Researcher: The surface this nanobody covers spans several strands, a loop rich in serine and arginine, and one side of a helix. It belongs to UPF0250 protein AMJ58_02220, from unclassified Gammaproteobacteria.

The target sequence is MSGHDDLFEFPCEFPIKVMGHDTEAFRSLTLAIVERHAGPLPATRISQRSSSRGRFLSMTYTITAQSRDQLDDIYRELSASGVVLVAL

The starting binder, numbered sequentially rather than by an antibody scheme, is EVQLVESGGGLVQAGGSLRLSCAASGSISGFNTMRWYRQAPGKQRELVASIFPGGLITYVDSVKGRFTISRDNAENTLYLQMNSLKPEDTAVYYCWDLQDFENELDYWGQGTQVTVSS

A model of the two together, with the target as the first chain:
Amino acid sequence: MSGHDDLFEFPCEFPIKVMGHDTEAFRSLTLAIVERHAGPLPATRISQRSSSRGRFLSMTYTITAQSRDQLDDIYRELSASGVVLVAL
Amino acid sequence: EVQLVESGGGLVQAGGSLRLSCAASGSISGFNTMRWYRQAPGKQRELVASIFPGGLITYVDSVKGRFTISRDNAENTLYLQMNSLKPEDTAVYYCWDLQDFENELDYWGQGTQVTVSS
Repeated sequence: MSGHDDLFEFPCEFPIKVMGHDTEAFRSLTLAIVERHAGPLPATRISQRSSSRGRFLSMTYTITAQSRDQLDDIYRELSASGVVLVAL
Repeated sequence: EVQLVESGGGLVQAGGSLRLSCAASGSISGFNTMRWYRQAPGKQRELVASIFPGGLITYVDSVKGRFTISRDNAENTLYLQMNSLKPEDTAVYYCWDLQDFENELDYWGQGTQVTVSS
């Protein structure tokens, strides 16, 4: 998460971006983690983009974030999953 | 291009300690993810520990409390301090570095053997 200069007002729309290998495990586990903390996400809140040769996948999950603690918990669990290479 | 060189492996008795190093040469970003993996004979390579941009650190359960990953950005070196070693920690340990997600620039070291005798 950002440092002390990060002035979020909650609730807010927050795009959680995670990157990993392009596998079903990456897609399903990251979605499951986000939805456990933020509730079900409709398809309009989920986007993806492949790296230049398709080895990697970026998923963006846009949630209505309720607090800094919620975001911190999501990022911690995503990072501990083993499938996330980068979380932004 | 980046080259990764692991060192610090060897033979050690159970309960002992080793410190692995992974020296990176070339253009190194301070915002890259680095990992240690290991591969025991006849098994698949498995994740051991990760350090993310911003300094968040994660471990697999089997090494929590015994292994410590760290990074020295000034020296471009990744470390793995391994304490309380067990025979099941015997493996080749690999350093991995993701330099550029978009352009798919990731690098593996050649590995360093760790053998833990009972």

Modeller: Every structure and outcome here is a computed prediction, with no experimental check. Each design is built on the running best and compared with it.

Researcher: Is the replacement D106E expected to increase the binder's affinity for the target?

Modeller: No, a decrease is expected. Asp106, in CDR3, forms a salt bridge with Arg55 of the target loop. Glutamate keeps that bridge and also rests against the arginine, so charge alone seems insufficient. Its extra length may fit less well.

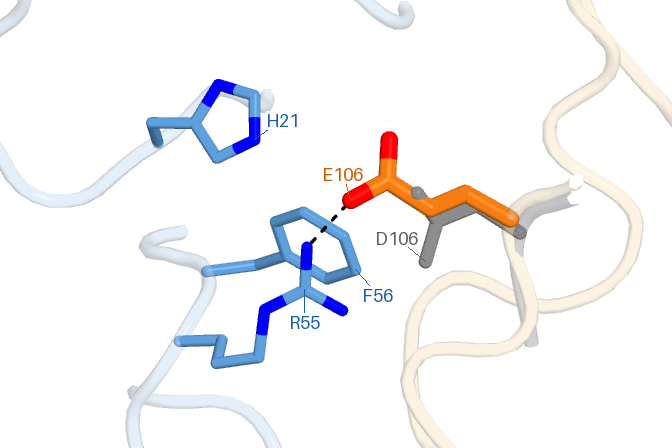
D106E near target His21, Arg55 and Phe56, with the old side chain gray, the new one orange and target residues blue. Here and below, any dashes link polar atoms that lie close in one sampled model; the description keeps to bonds found in a majority of the models.

Researcher: Can I order P53Q without worrying about losing binding?

Modeller: Yes, binding is predicted to improve, and this becomes the running best. Neither proline nor glutamine at this CDR2 position touches the target consistently, so contacts don't explain the gain. Removing proline's backbone constraint may help the loop settle.

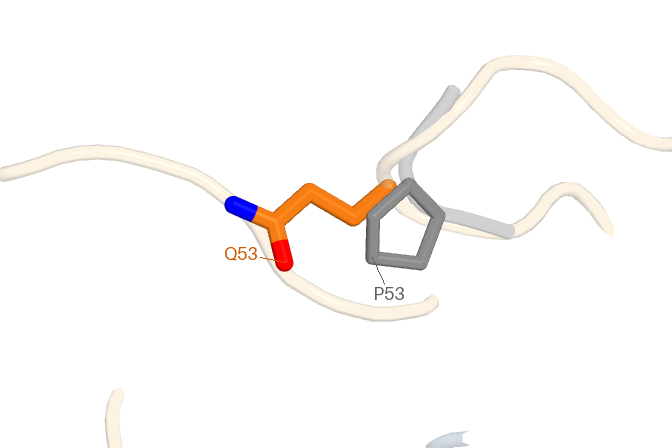
P53Q, with no target residue near enough to draw.

Researcher: Choose one label for T58N with E104D: beneficial, detrimental or neutral.

Modeller: Strongly detrimental, by prediction. In CDR2, Thr58 lies against target Ser79 and Ala80, while asparagine keeps only Ala80. In CDR3, Glu104 hydrogen-bonds to target Ser51 and the backbone of Arg53, Gly54 and Arg55. The shorter aspartate gains a bond to Ser52 but loses Gly54. Either replacement could be responsible.

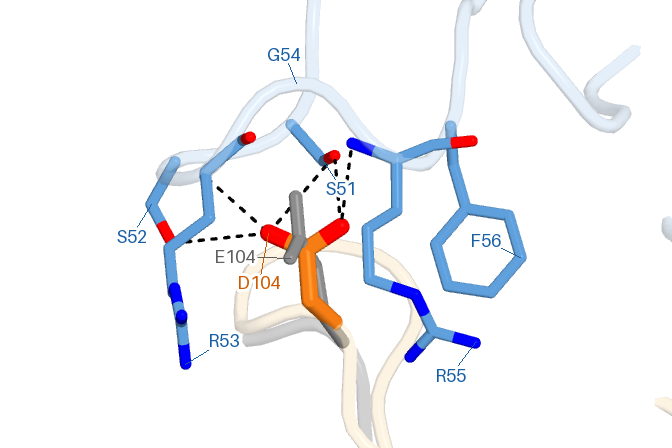
E104D beside the target loop from Ser51 to Phe56.

Researcher: Are L56Y and E102N together expected to raise affinity?

Modeller: No, they are expected to lower it. Tyr56 in CDR2 leans on target Ser79, which leucine only grazes. In CDR3, Asn102 keeps the backbone bonds to target Ser52, but Glu102's salt bridge with Arg49 becomes a neutral hydrogen bond. Losing that charge pairing is a plausible cause, though it isn't isolated.

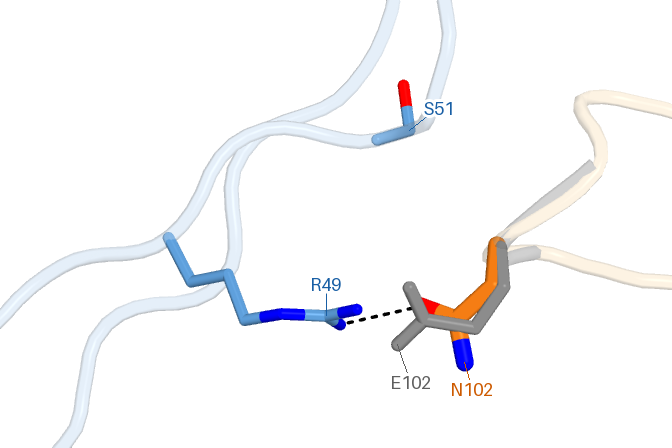
E102N with target Arg49 and Ser51.

Researcher: Can I order F52Y without risking binding?

Modeller: No, predicted binding drops. Phe52 in CDR2 rests on target Ser79 and Leu85. Tyrosine keeps both and adds hydrogen bonds to the backbone of Ser79 and Val84. The contacts don't explain the decline, although burying a hydroxyl can cost more than its bonds repay.

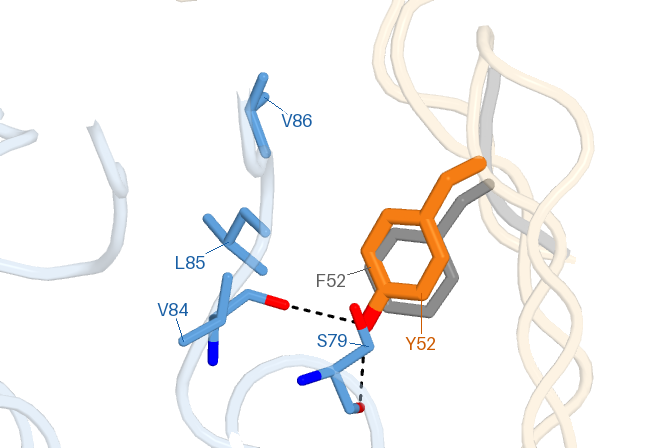
F52Y among target Ser79, Val84, Leu85 and Val86.

Researcher: Which label fits R35Y with F52L?

Modeller: Detrimental, with a large predicted loss. Arg35 in CDR1 donates hydrogen bonds to the backbone of target Gly82 and Val84. Tyrosine trades these for contact with Leu85 and a bond to its backbone. Leu52 only brushes Ser79 and Leu85, and binder Thr58 loses target Ala80. Both replacements give up existing interactions, so I can't apportion the blame.

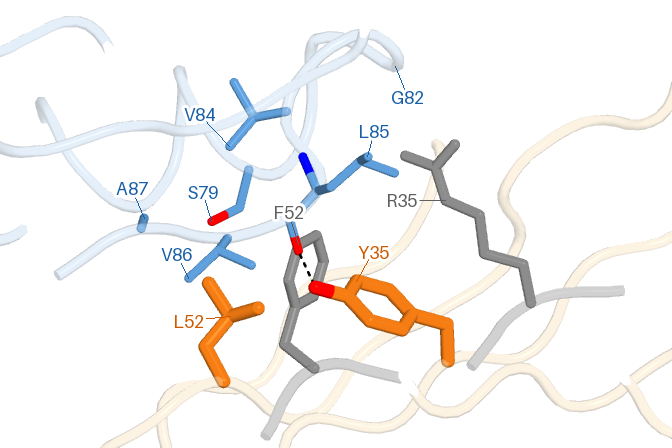
F52L and R35Y near target Ser79, Gly82 and Val84 to Ala87.

Researcher: Is D106G expected to increase affinity?

Modeller: No, a large decrease is expected, and the binder can no longer be placed reliably. Glycine has no side chain to pair with target Arg55, and it may also loosen CDR3.

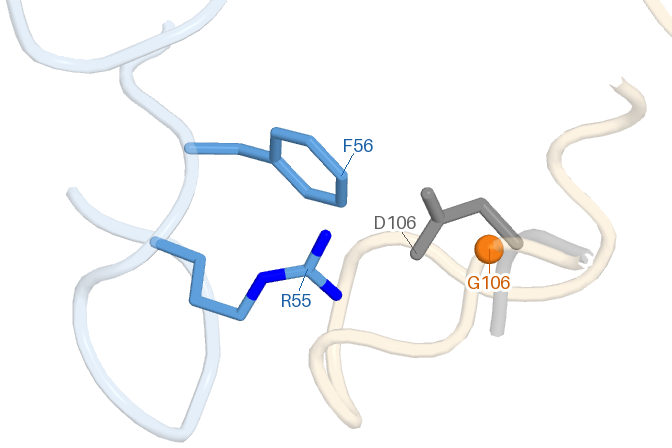
D106G laid onto the earlier design's pose, with target Arg55 and Phe56.

Researcher: Can I safely order L98F with D106W?

Modeller: No, binding is predicted to fall sharply, with no trustworthy arrangement of the complex. Leu98 in CDR3 normally nestles against target Phe56 and Leu85. Phenylalanine might crowd that hydrophobic patch, and tryptophan cannot supply Asp106's salt bridge, but their effects can't be separated.

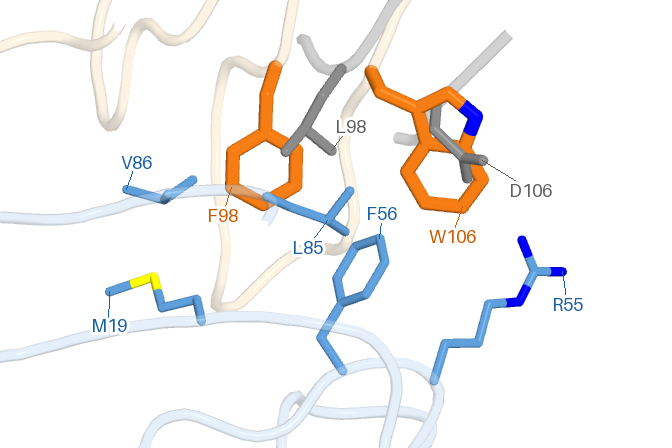
L98F and D106W near target Met19, Arg55, Phe56, Leu85 and Val86.

Researcher: Is T58K beneficial, detrimental or neutral?

Modeller: Strongly detrimental in the prediction, which leaves the binder's position uncertain. Threonine sits against Ser79 and Ala80 of the target helix. A long, positive lysine may lack room there or be repelled by nearby target Arg76.

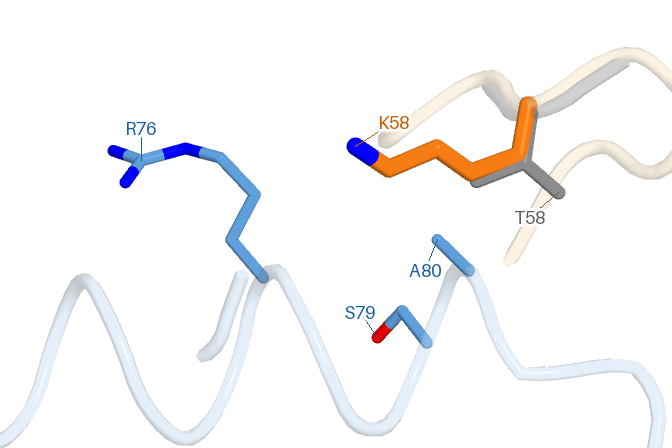
T58K laid onto the earlier design's pose, with target Arg76, Ser79 and Ala80.

Researcher: Is higher affinity expected from N103L with D106Y?

Modeller: No, lower affinity is expected. Position 103 in CDR3 only skims target Ser52 with either side chain. Tyr106 hydrogen-bonds to target Arg55 and lies against it and Phe56, but the salt bridge goes, as does a bond from binder Glu104's backbone to Arg55. This fits a preference for aspartate at 106, though Leu103 could contribute.

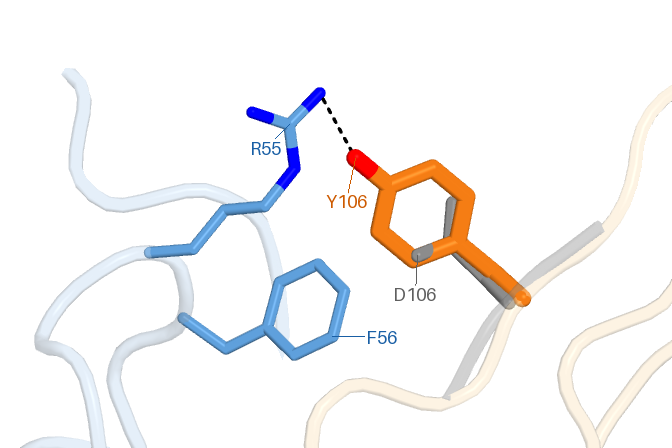
D106Y with target Arg55 and Phe56.

Researcher: Can I order L56R with T58A without losing binding?

Modeller: Yes, predicted binding improves, and both replacements join P53Q in the running best. Where Leu56 hardly reaches target Ser79, arginine lies along Tyr75 and Ser79, despite the like charge of nearby Arg76. Ala58 touches Ser79 and Ala80 more lightly than threonine, and binder Phe52 gains contact with target Val84. A long side chain beside a small one may suit the helix, but neither earns the credit alone.

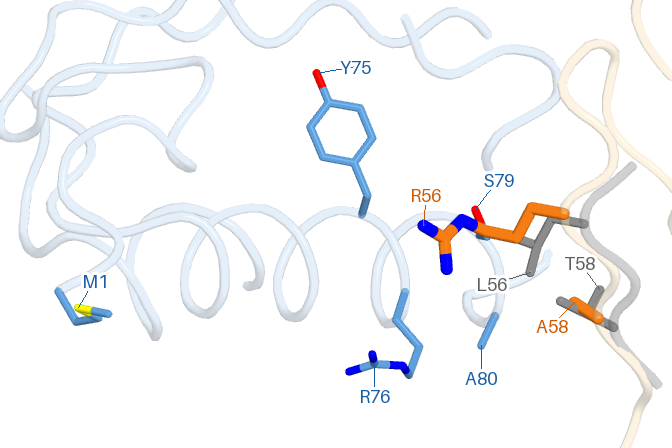
L56R and T58A near target Met1, Tyr75, Arg76, Ser79 and Ala80.

Researcher: How would you label L98K with F101L?

Modeller: Detrimental, by a wide predicted margin, and no dependable complex emerges. Lysine puts a charge where Leu98 meets target Phe56 and Leu85. Leucine removes the CDR3 ring of Phe101, which covers target Met19, Ser51 and Phe56 to Ser58. Either could undermine the hydrophobic contact.

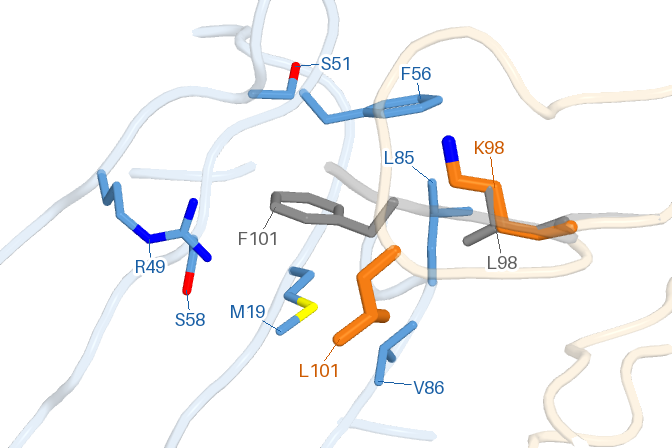
F101L and L98K laid onto the earlier design's pose, near target Met19, Arg49, Phe56 and Leu85.

Researcher: Is T33I expected to increase affinity?

Modeller: No, a steep decrease is expected. Thr33 in CDR1 hydrogen-bonds to the backbone of target Leu85. Isoleucine touches Leu85 and Val86 but has no hydroxyl for that bond, and binder Arg56 loses target Tyr75. Nonpolar contact apparently cannot make up for leaving that backbone group without its partner.

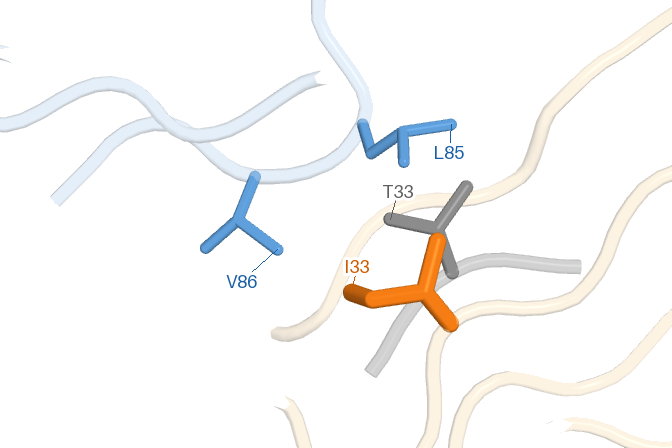
T33I with target Leu85 and Val86.

Researcher: Can I order R35V with Q53S and count on keeping binding?

Modeller: No, a large drop is predicted, and the binder's placement becomes unreliable. Valine cannot make Arg35's hydrogen bonds to the backbone of target Gly82 and Val84. Gln53 only grazes target Leu88, so I suspect the loss of arginine more, without being able to isolate it.

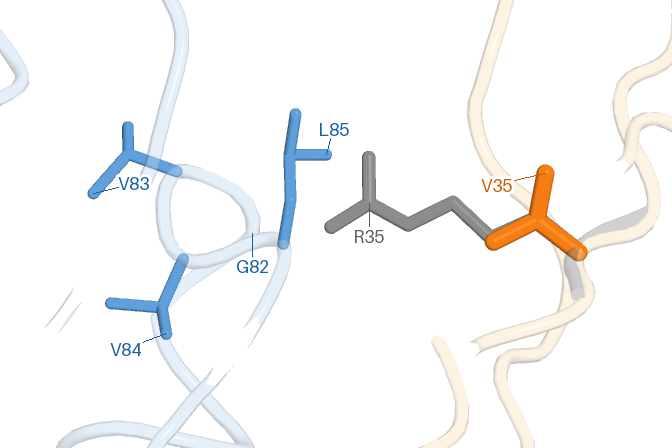
R35V laid onto the earlier design's pose, with target Gly82 to Leu85.

Researcher: Choose a label for W96K with E104A.

Modeller: Severely detrimental, as modelled, with no convincing fit to the target. Trp96 at the base of CDR3 rests on target Leu85, a poor neighbor for a charged lysine. Alanine removes Glu104's side-chain bonds to the target loop, including its salt bridge with Arg53. Either loss might be enough.

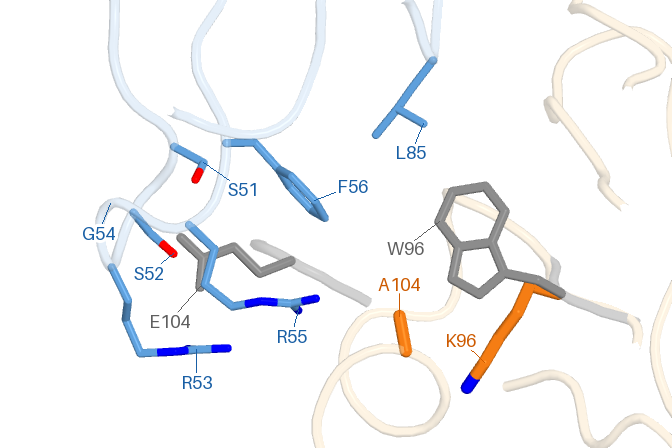
E104A and W96K laid onto the earlier design's pose, with target Ser51 to Phe56 and Leu85.

Researcher: Are F52H and R56P together expected to raise affinity?

Modeller: No, they are expected to lower it greatly. The more polar His52 contacts target Val86 instead of Ser79, Val84 and Leu85. Pro56 loses target Tyr75 and scarcely meets Ser79. Binder Arg35 also loses its bond to target Gly82. This suggests that the pair disturbs the fit beyond CDR2.

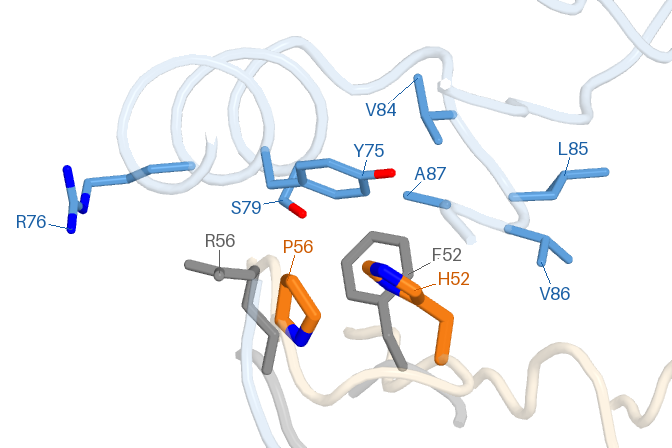
F52H and R56P near target Tyr75, Arg76, Ser79 and Val84 to Ala87.

Researcher: Can I order F101W without worrying about losing binding?

Modeller: Yes, binding is predicted to improve, making this the running best. Tryptophan keeps phenylalanine's contacts with target Met19, Ser51 and Ser58, and exchanges Phe56 and Leu57 for Arg49 and Val86. Binder Glu104 loses its backbone bond to target Arg55, but the broader ring probably compensates by spanning the strands better.

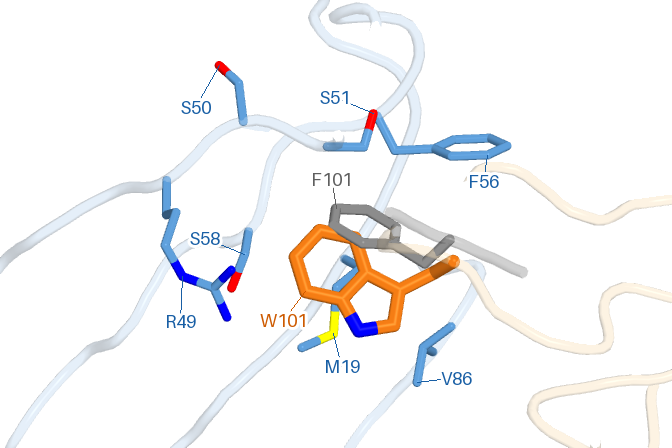
F101W among target Met19, Arg49, Ser50, Ser51, Phe56, Ser58 and Val86.

Researcher: Which design is best overall?

Modeller: The one carrying P53Q, L56R, T58A and F101W. It is predicted to bind far better than the start, with a confidently modelled interface. In that complex, binder Gln53 rests on target Leu88, and binder Arg56 forms a salt bridge with target Asp72.

Its sequence is EVQLVESGGGLVQAGGSLRLSCAASGSISGFNTMRWYRQAPGKQRELVASIFQGGRIAYVDSVKGRFTISRDNAENTLYLQMNSLKPEDTAVYYCWDLQDWENELDYWGQGTQVTVSS

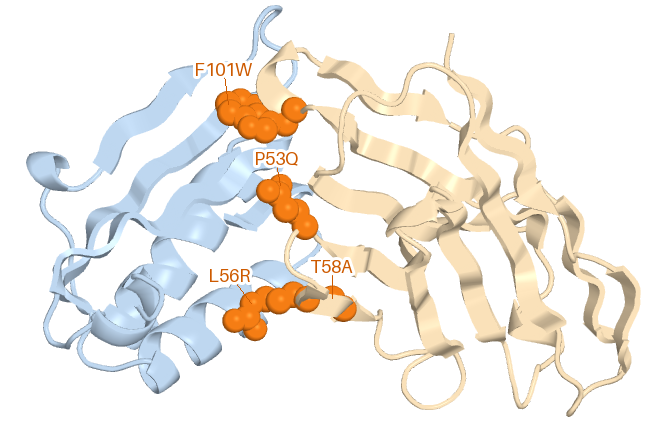
The whole final complex, with the target pale blue, the binder pale orange and side chains that differ from the start as orange spheres.

Researcher: What does this target want from a binder?

Modeller: The predictions favor a hydrophobic center with well-placed polar groups around it. Binder Phe52, Trp96, Leu98 and Trp101 cover the patch around target Met19, Phe56, Leu85 and Val86, with a large ring preferred at 101. Thr33's hydroxyl and Arg35's guanidinium bond to the target backbone at Gly82, Val84 and Leu85. Acidic Glu102, Glu104 and Asp106 pair with target Arg49, Arg53 and Arg55, respectively. In CDR2, the predictions favor glutamine over proline at 53, and a long arginine at 56 together with a small alanine at 58.

They argue against removing the hydroxyl at 33, adding one at 52, placing lysine at 58, and lengthening or removing the acid at 106. On the weaker evidence of paired replacements, they also disfavor charges in the hydrophobic center and changes to Arg35, Glu102 or Glu104. Extra contacts alone do not ensure better predicted binding.